# Side-chain substitutions in a minibinder against a DUF1801 protein

The target is a bacterial protein containing a DUF1801 domain. Its binding site consists mainly of strands and loops, where aromatic and aliphatic side chains lie alongside lysines and arginines. All structures and outcomes here are computed predictions, with no measurement of binding behind them.

Target sequence: MSNAKIQTVPTTANVLEFLAQLENDRQRHDSETLIELMRKISGEPPVMWGPAIIGFGSYHYKYESGREGDMPRIAFSPRKGKLTLYLTDDATKYPDIRERLGKHTISKVCLYINKLADIDLKVLEELVETAYKDVSTNQTN

Starting binder, a helical protein of 67 residues: DDEKIREIEARLADLDPLDSFLFFEIVAEEEMKGKNLKEIVRRAAAFYKKKGEKEVEKILEEFLAEN

Predicted structure:
């Protein structure tokens, strides 16, 4: 009986279900592109962090209060009409790469993009790879 | 709304990047439920109150008082 199942890891299956729920085809396709890019760079499978964030890799963190938690090494969320990327604990880093990226805005830790068509994907790959390899990115102290 | 979320995120990240990430988890979850910005921030304040994060709670309460 030839029944070689390709079993989706439960976490990966949850990602596929999430993508299927996106009403915007552009956002779904952009998310698929980001997943492939981040999976390639991290070597990690995509994992849902809560109901709307897709993360790659993880690290354990302990609050000063003694409370503990896990965080993805890199992640993104295809929020309503845009993409929010979590690549670093300081999104002001790498200005020489970001100036070549295309249209985006930043906060302290997040990079905001309306759509991947606004950016140069090769530059985004450079930014994500640089941030992922920078061990200090995941340690604020 | 997006600008205000970014402002809150930046203040939380100045304290601890973990708090900024946890805030984004709450934002993403509550947006899927159709909640507005004030409802989202109120939910986040309750979360951090239960966790004992007084500085984070204060930032969120200040936002609610101003808006």
């Amino acid at each position: 009986m030839s029944n070689a199942k390709i079993q989706t890891v439960p976490t990966t299956a949850n990602v596929l279900e999430f993508l299927a729920q996106l009403e915007n085809d552009r956002q779904r396709h952009d998310s698929e592109t980001l997943i492939e890019l981040m999976r390639k760079i991290s070597g990690e499978p995509p994992v849902m962090w809560g109901p709307a964030i897709i993360g790659f890799g993880s690290y354990h963190y302990k609050y000063e209060s003694g409370r503990e938690g896990d965080m993805p090494r890199i992640a993104f969320s295809p929020r309503k009409g845009k993409l929010t990327l979590y690549l670093t604990d300081d999104a002001t880093k790498y200005p020489d790469i970001r100036e070549r990226l295309g249209k985006h805005t930043i906060s302290k830790v997040c990079l905001y993009i309306n759509k991947l068509a606004d950016i140069d994907l090769k530059v985004l790959e450079e930014l994500v790879e640089t941030a992922y390899k920078d061990v200090s990115t995941n340690q604020t102290n | 709304d997006d600008e205000k979320i970014r402002e809150i995120e930046a203040r939380l990240a100045d304290l601890d990047p973990l708090d900024s990430f946890l805030f984004f988890e709450i934002v993403a979850e509550e947006e899927m439920k159709g909640k507005n910005l004030k409802e989202i921030v109120r939910r986040a304040a309750a979360f951090y109150k239960k966790k004992g994060e007084k500085e984070v709670e204060k930032i969120l309460e200040e936002f609610l008082a101003e808006n």

Each variant is built from the best design so far, called the reference, and compared with it. Substitutions are always in the binder, and the partners they touch belong to the target.

1. The first variant combines I5P and A13S in helix 1 with E53R in a loop. Originally, I5 grazes target R79, A13 rests on K108, and E53 forms a salt bridge with R67. The set is predicted to be harmless but brings no gain, so the starting design remains the reference. S13 keeps the K108 contact, P5 has no steady partner, and R53 puts positive charge near R67. The contacts do not explain why losing the salt bridge costs so little.

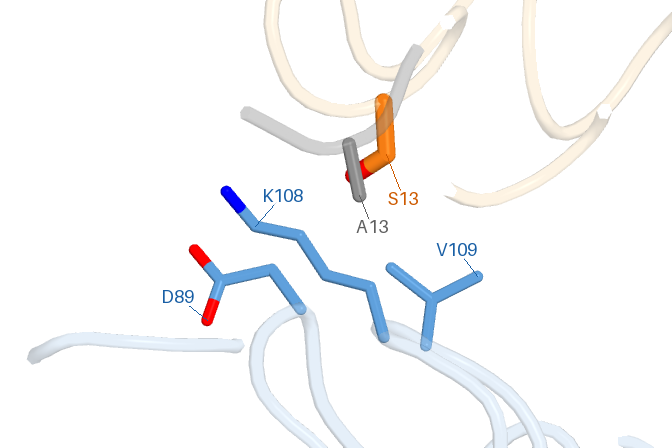
A13S near target D89, K108 and V109, with the old side chain gray, the new one orange and target residues blue. Only one of the repeated predictions is pictured each time, with dashes for its possible hydrogen bonds; the text goes by what most predictions agree on, which may be fewer bonds.

2. L18E and D19L exchange greasy and acidic character early in helix 2, where L18 lies against target Y61, Y63 and M71, and D19 hydrogen-bonds to Y63. The predicted effect is neutral, and the reference stands. E18 hydrogen-bonds to Y61, while L19 settles against R67. New contacts may simply offset lost ones.

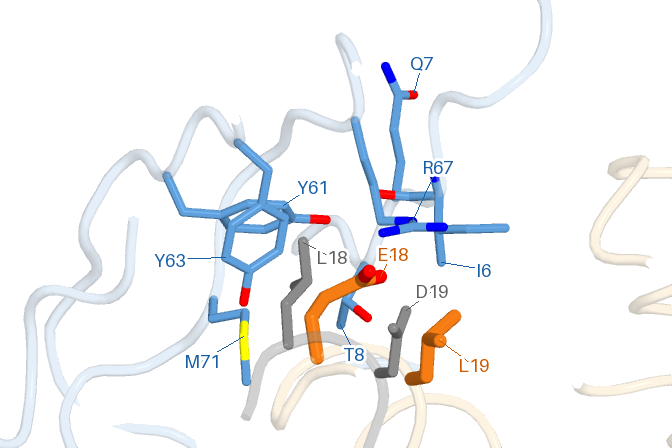
L18E and D19L with target Y61, Y63, R67 and M71.

3. R6L, F21V and L22E alter the first two helices. R6 leans on target Y112, F21 sits among I53, M71, P72 and Y86, and L22 brushes Y63 and R67. This combination is predicted to be harmful and is dropped. No reliable binding arrangement emerges. Valine may be too small for the hydrophobic patch that F21 covers, although it is not tested alone.

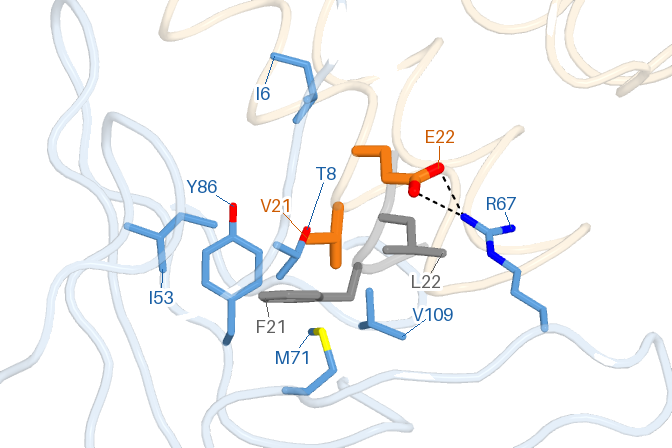
F21V and L22E with target I53, R67, M71 and Y86.

4. Next come D2E, A13G and L18G. D2, at the start of helix 1, forms salt bridges with target R79 and K82; A13 touches K108, and L18 meets Y61, Y63 and M71. Together they are predicted to be helpful, making this the new reference. E2 keeps the R79 bridge and rests on K82, and the glycines make only faint contact. Binder R6 gains target T105 and binder P17 gains Y63, so removing bulk may let neighbors settle closer.

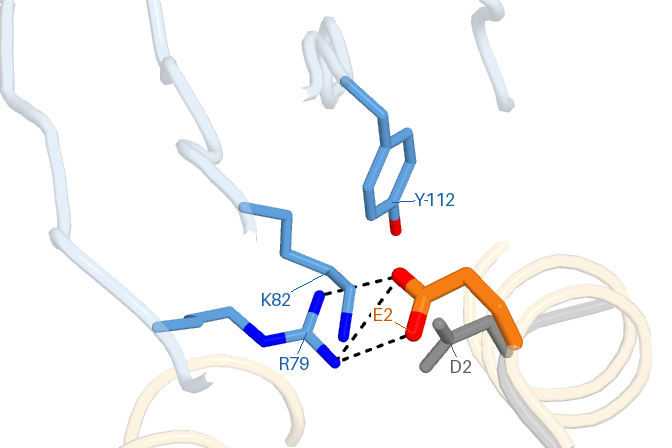
D2E with target R79, K82 and Y112.

5. G13R, P17H and K51L replace a glycine that skims target K108, a proline against Y63 and D89, and a helix 3 lysine near the like-charged R67. The prediction is strongly harmful, and the reference is kept. The binder cannot be placed with confidence. Arginine might repel K108, or histidine might disturb the start of helix 2.

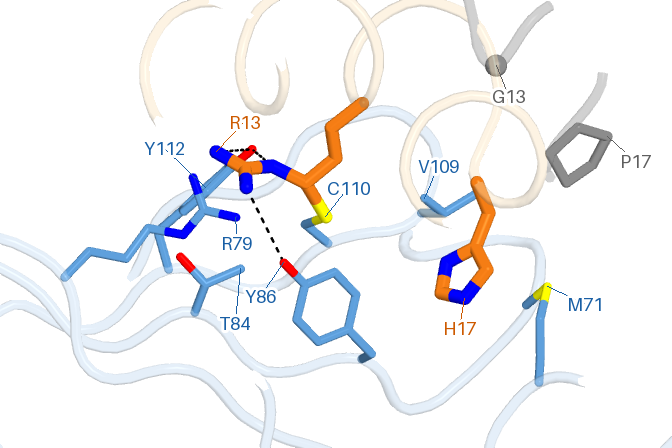
P17H and G13R with target M71, Y86, V109 and Y112.

6. E9Q is paired with V27E. In helix 1, E9 hydrogen-bonds to target S107 and the backbone of K108 and V109, and touches C110; in helix 2, V27 hardly reaches R79. The pair is predicted to be very harmful and is discarded. The modelled complex is too uncertain to show a cause. One possibility is that a charge at position 27 upsets the binder's own packing.

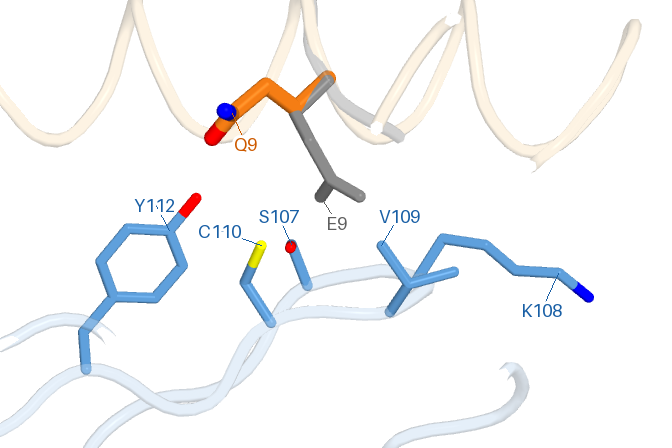
E9Q, overlaid on the earlier design's pose, with target S107, K108, V109 and C110.

7. F21W, E25Q and E29F all fall in helix 2. F21 covers the target's patch around M71 and Y86, E25 lies on I53, and E29 on P51. A large harmful effect is predicted, leaving the reference in place. No dependable pose is found. Tryptophan may overfill the patch, but either accompanying substitution could also be responsible.

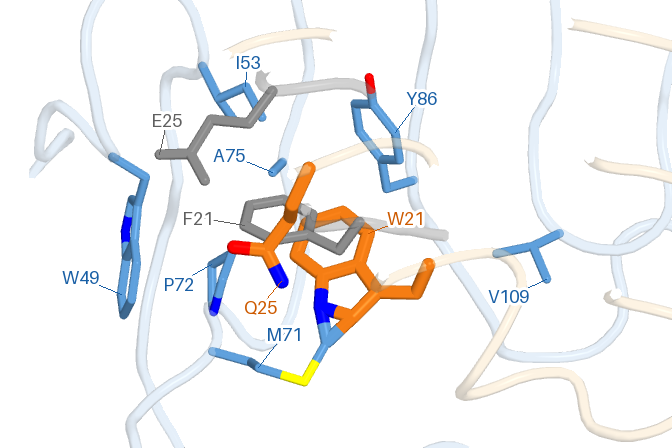
F21W and E25Q with target W49, I53, M71 and Y86.

8. E2D, E29F and K51R affect the salt bridge to target R79, the contact with P51 and the charge beside R67, respectively. The variant is predicted to be harmful and is set aside. Its position on the target is again uncertain. Aspartate 2 was compatible with the starting pose, so suspicion falls more on E29F, shared with variant 7.

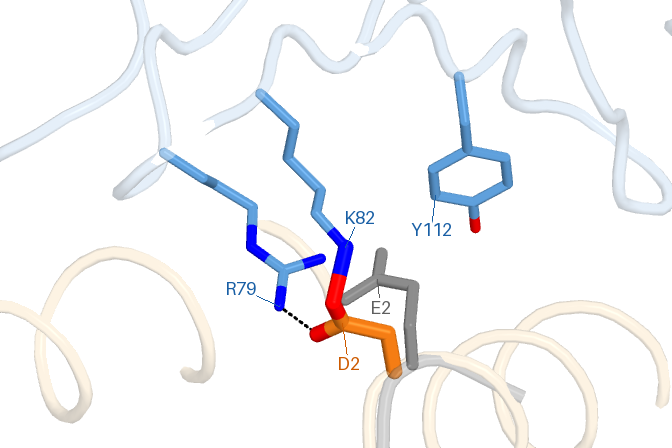
E2D with target R79, K82 and Y112.

9. E9Q returns with D16G and E29A. E9 bonds to the target's S107–V109 loop, D16 touches Y63 from the loop before helix 2, and E29 meets P51. These substitutions come out as harmless in the prediction, with no improvement to carry forward. Q9 hydrogen-bonds to Y112, G16 makes only slight contact, and A29 still reaches P51. Neither glutamate seems essential here, which points toward V27E as the problem in variant 6.

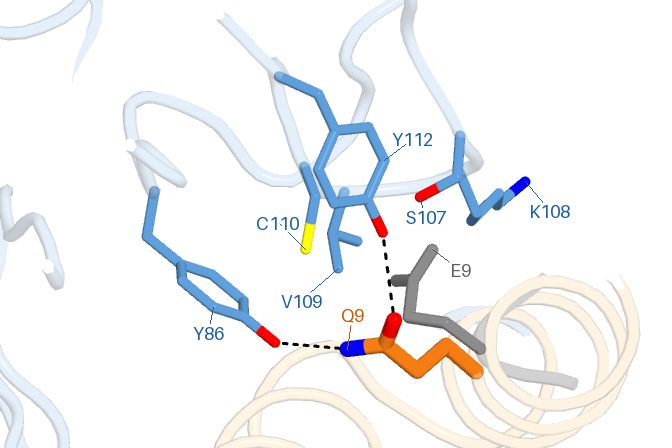
E9Q with target S107, K108, C110 and Y112.

10. E2Q, R6F and E29R replace charged residues that contact target R79 and K82, T105 and Y112, and P51, respectively. The change is predicted to be severely harmful, and the reference holds. No trustworthy pose remains. Losing acidic groups beside a basic site is a plausible contributor, as is added bulk at position 29.

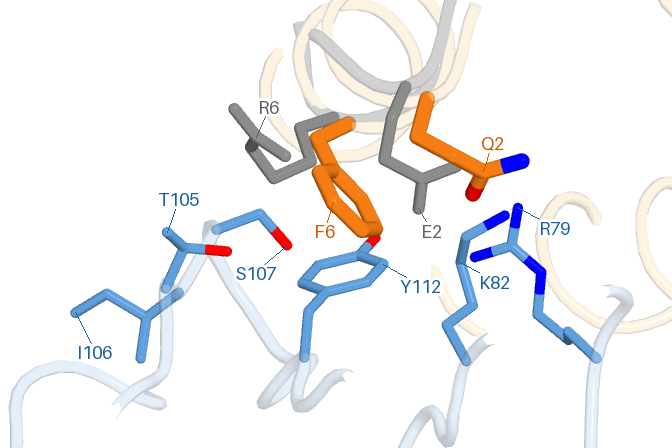
R6F and E2Q, overlaid on the earlier design's pose, with target R79, K82, T105 and Y112.

11. E9F and K51S remove the carboxylate bonded to the target's S107–V109 loop and the positive charge near R67. The predicted result is very harmful, so neither is retained. The binder has no well-defined placement. Unlike glutamine, phenylalanine cannot form side-chain hydrogen bonds, which may matter at position 9.

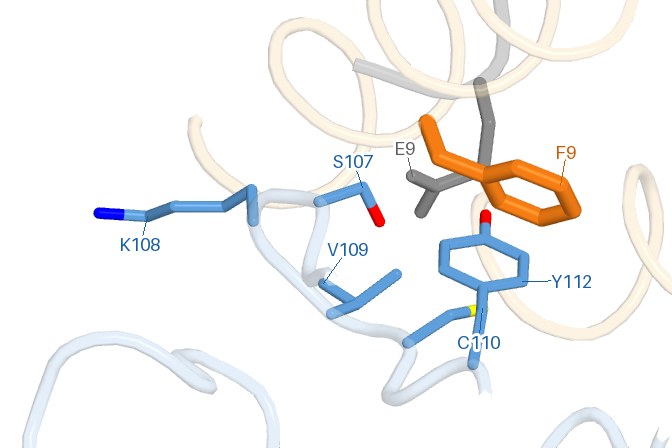
E9F with target S107, K108, V109 and Y112.

12. A10G, L22N and K51R act on residues with little direct contact: A10 grazes target K108, L22 brushes Q7 and R67, and K51 lies near R67. The trio is predicted to be very helpful and becomes the reference. N22 hydrogen-bonds to Y63 and rests against it, R51 lies on R67 despite their like charges, and G10 stays peripheral. Binder D16 gains hydrogen bonds to target Y61 and the E64 backbone, and binder E9 gains one to Y112. This polar network probably underlies the gain, though no single substitution can be credited.

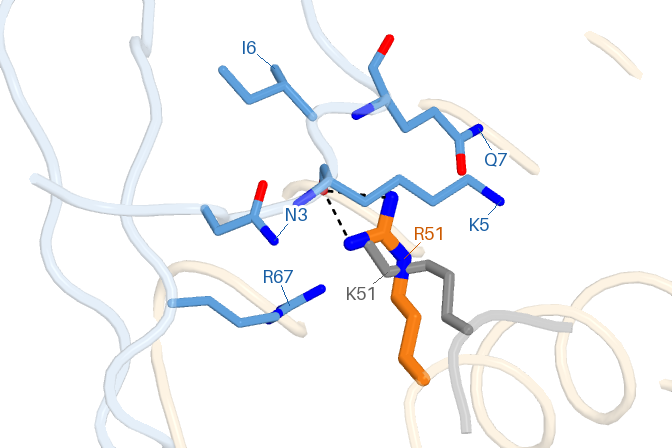
K51R with target N3, K5, I6, Q7 and R67.

13. R6Q is combined with A28V. R6 rests on target T105 and Y112, while A28, in helix 2, only skims A52, S77 and R79. The pair is predicted to be strongly harmful and is not adopted. Q6 hydrogen-bonds to T105 and keeps Y112. V28 presses on A52 and R79, while binder F24 loses target C110 and binder M32 loses A52. The branched valine may wedge the helix away.

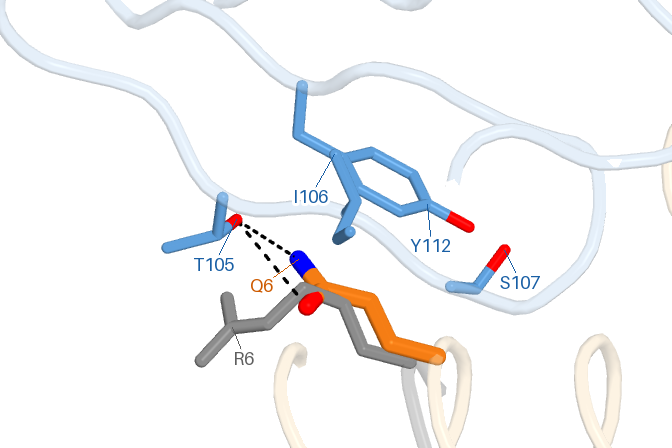
R6Q with target T105, S107 and Y112.

14. R6Q now accompanies D14S, at the end of helix 1. R6 again starts against target T105 and Y112, and D14 scarcely touches K108. The prediction is helpful, and this variant takes over as the reference. Q6 makes the same contacts as in variant 13, which implicates A28V there, and S14 remains marginal. A neutral amide may suit the T105 hydroxyl, but the share due to D14S is unknown.

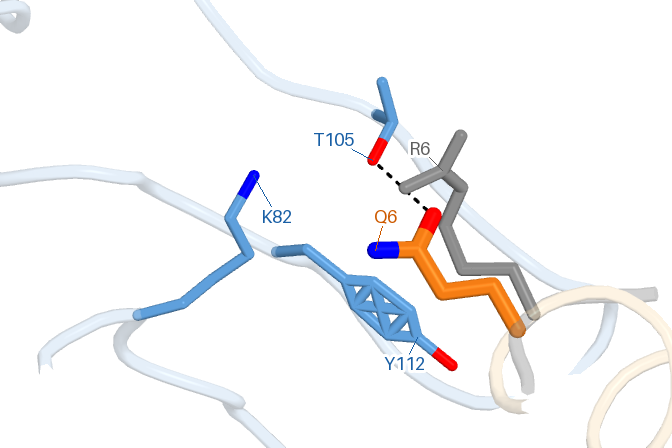
R6Q with target K82, T105 and Y112.

15. E9M is made with K54P and E61R. E9 now hydrogen-bonds to target Y112, whereas K54 and E61, in helix 4, have no steady target partner. The set is predicted to be very harmful and is dropped. M9 lies on Y86, and P54 and R61 stay off the interface. Binder Q6 loses its bond to target T105, and binder D16 its bond to Y61. A nonpolar residue again seems unsuited to position 9, though proline could also distort helix 4.

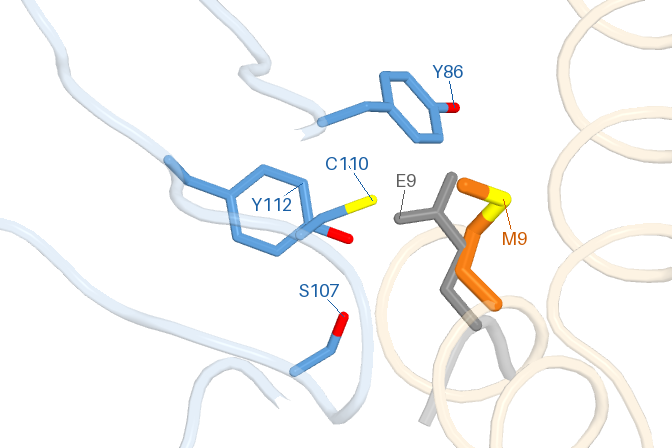
E9M with target Y86, S107, C110 and Y112.

16. D16K, E25Q and R42E follow. D16 bonds to target Y61 and the E64 backbone, E25 rests on I53, and R42, in helix 3, has no steady contact. A strongly harmful effect is predicted, and the reference is unchanged. K16 retains only Y63, Q25 still touches I53, and E42 stays clear. The binder's G18 backbone switches its bond from target Y61 to Y63, and binder N22 loses its bond to Y63. Lysine cannot accept hydrogen bonds as aspartate does, which may unsettle this network.

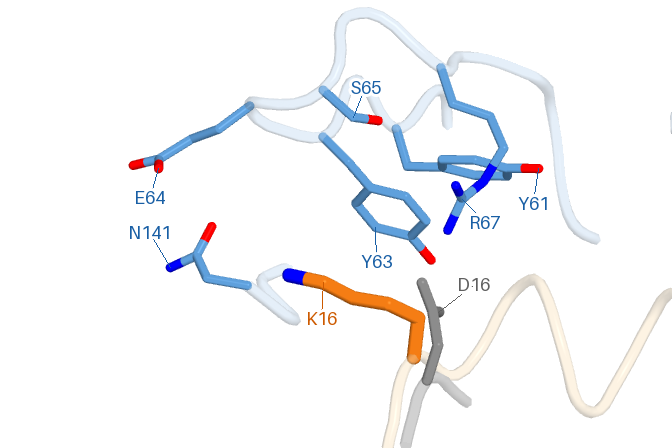
D16K with target Y61, Y63, E64 and R67.

17. D16K is next paired with A28V, replacing the aspartate bonded to target Y61 and E64 and an alanine that brushes A52, I53, S77 and R79. This too is predicted to be very harmful and is discarded. The binder shifts, with K16 on Y63 and V28 against A52 and R79. Lost hydrogen bonds and crowding could both contribute.

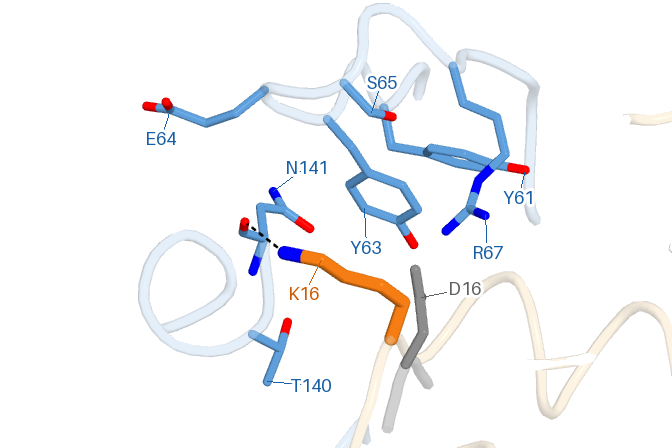
D16K with target Y61, Y63, E64 and S65.

18. D16K, E25Q and A28V are brought together, changing the partners of the target's Y61–E64 segment and of its surface around A52 and I53. Once more the predicted effect is severely harmful, and the reference stays. K16 touches only Y63, Q25 keeps I53, and V28 meets A52, I53 and R79. The G18 backbone bond to target Y61 disappears, as in both earlier D16K variants, suggesting a common cause.

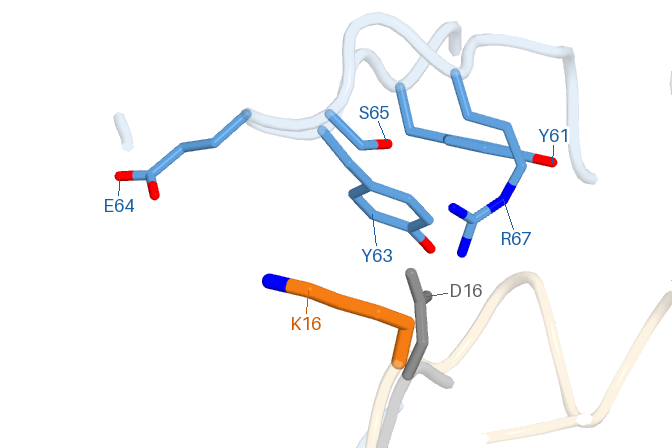
D16K with target Y61, Y63, E64, S65 and R67.

19. E25Q is joined by I26V and K50R. E25 lies on target I53, its neighbor I26 has no steady partner, and K50, in helix 3, grazes M1. The variant is predicted to be very harmful and is not kept. Q25 and V26 both reach I6, Q25 retains I53, and R50 brushes A4. Binder D16, although unchanged, loses its bonds to target Y61 and E64, so small changes along helix 2 may disturb that loop from a distance.

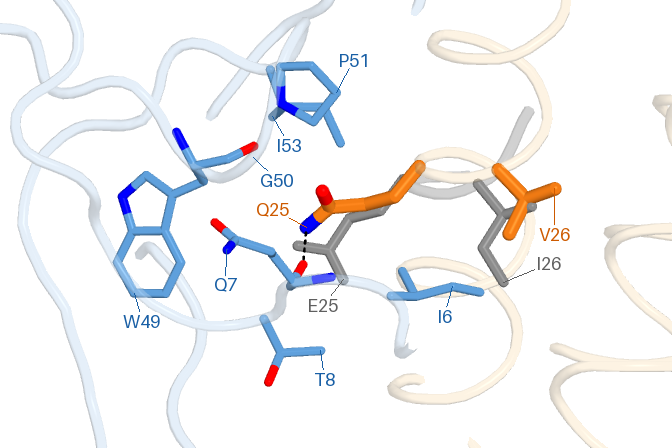
E25Q and I26V with target I6, W49, P51 and I53.

The best design is variant 14, carrying D2E, R6Q, A10G, A13G, D14S, L18G, L22N and K51R. It is predicted to be a large improvement on the start, with a confidently modelled interface.

Final sequence: DEEKIQEIEGRLGSLDPGDSFNFFEIVAEEEMKGKNLKEIVRRAAAFYKKRGEKEVEKILEEFLAEN

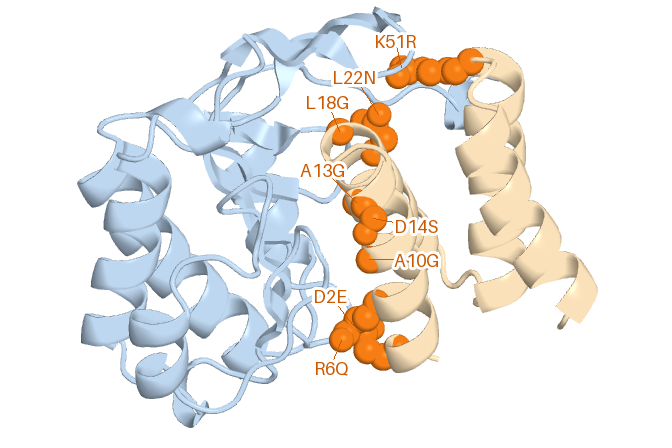
The final complex, with the target pale blue, the binder pale orange and side chains that differ from the start as orange spheres.

The predictions favor a hydrophobic center on helix 2, with binder F21 on target I53, M71, P72 and Y86, binder F24 on I53, T84 and C110, and binder M32 on F18 and A52. Around it, they favor hydrogen-bonding groups: binder D16, N22 and the G18 backbone for the target's Y61–E64 segment, Q6 for T105, and glutamate or glutamine at position 9 for Y112. Binder E2 and E31 pair with target R79, while R51 and E53 meet R67. Glycine suits positions 10, 13 and 18, and alanine suits 28.

Because substitutions came in groups, the cautions are inferences. The best supported are to avoid valine at binder position 28, lysine at 16 and nonpolar residues at 9. Resizing F21, adding bulk at 29, charging 27 and making E25Q also appear only in variants predicted to be harmful.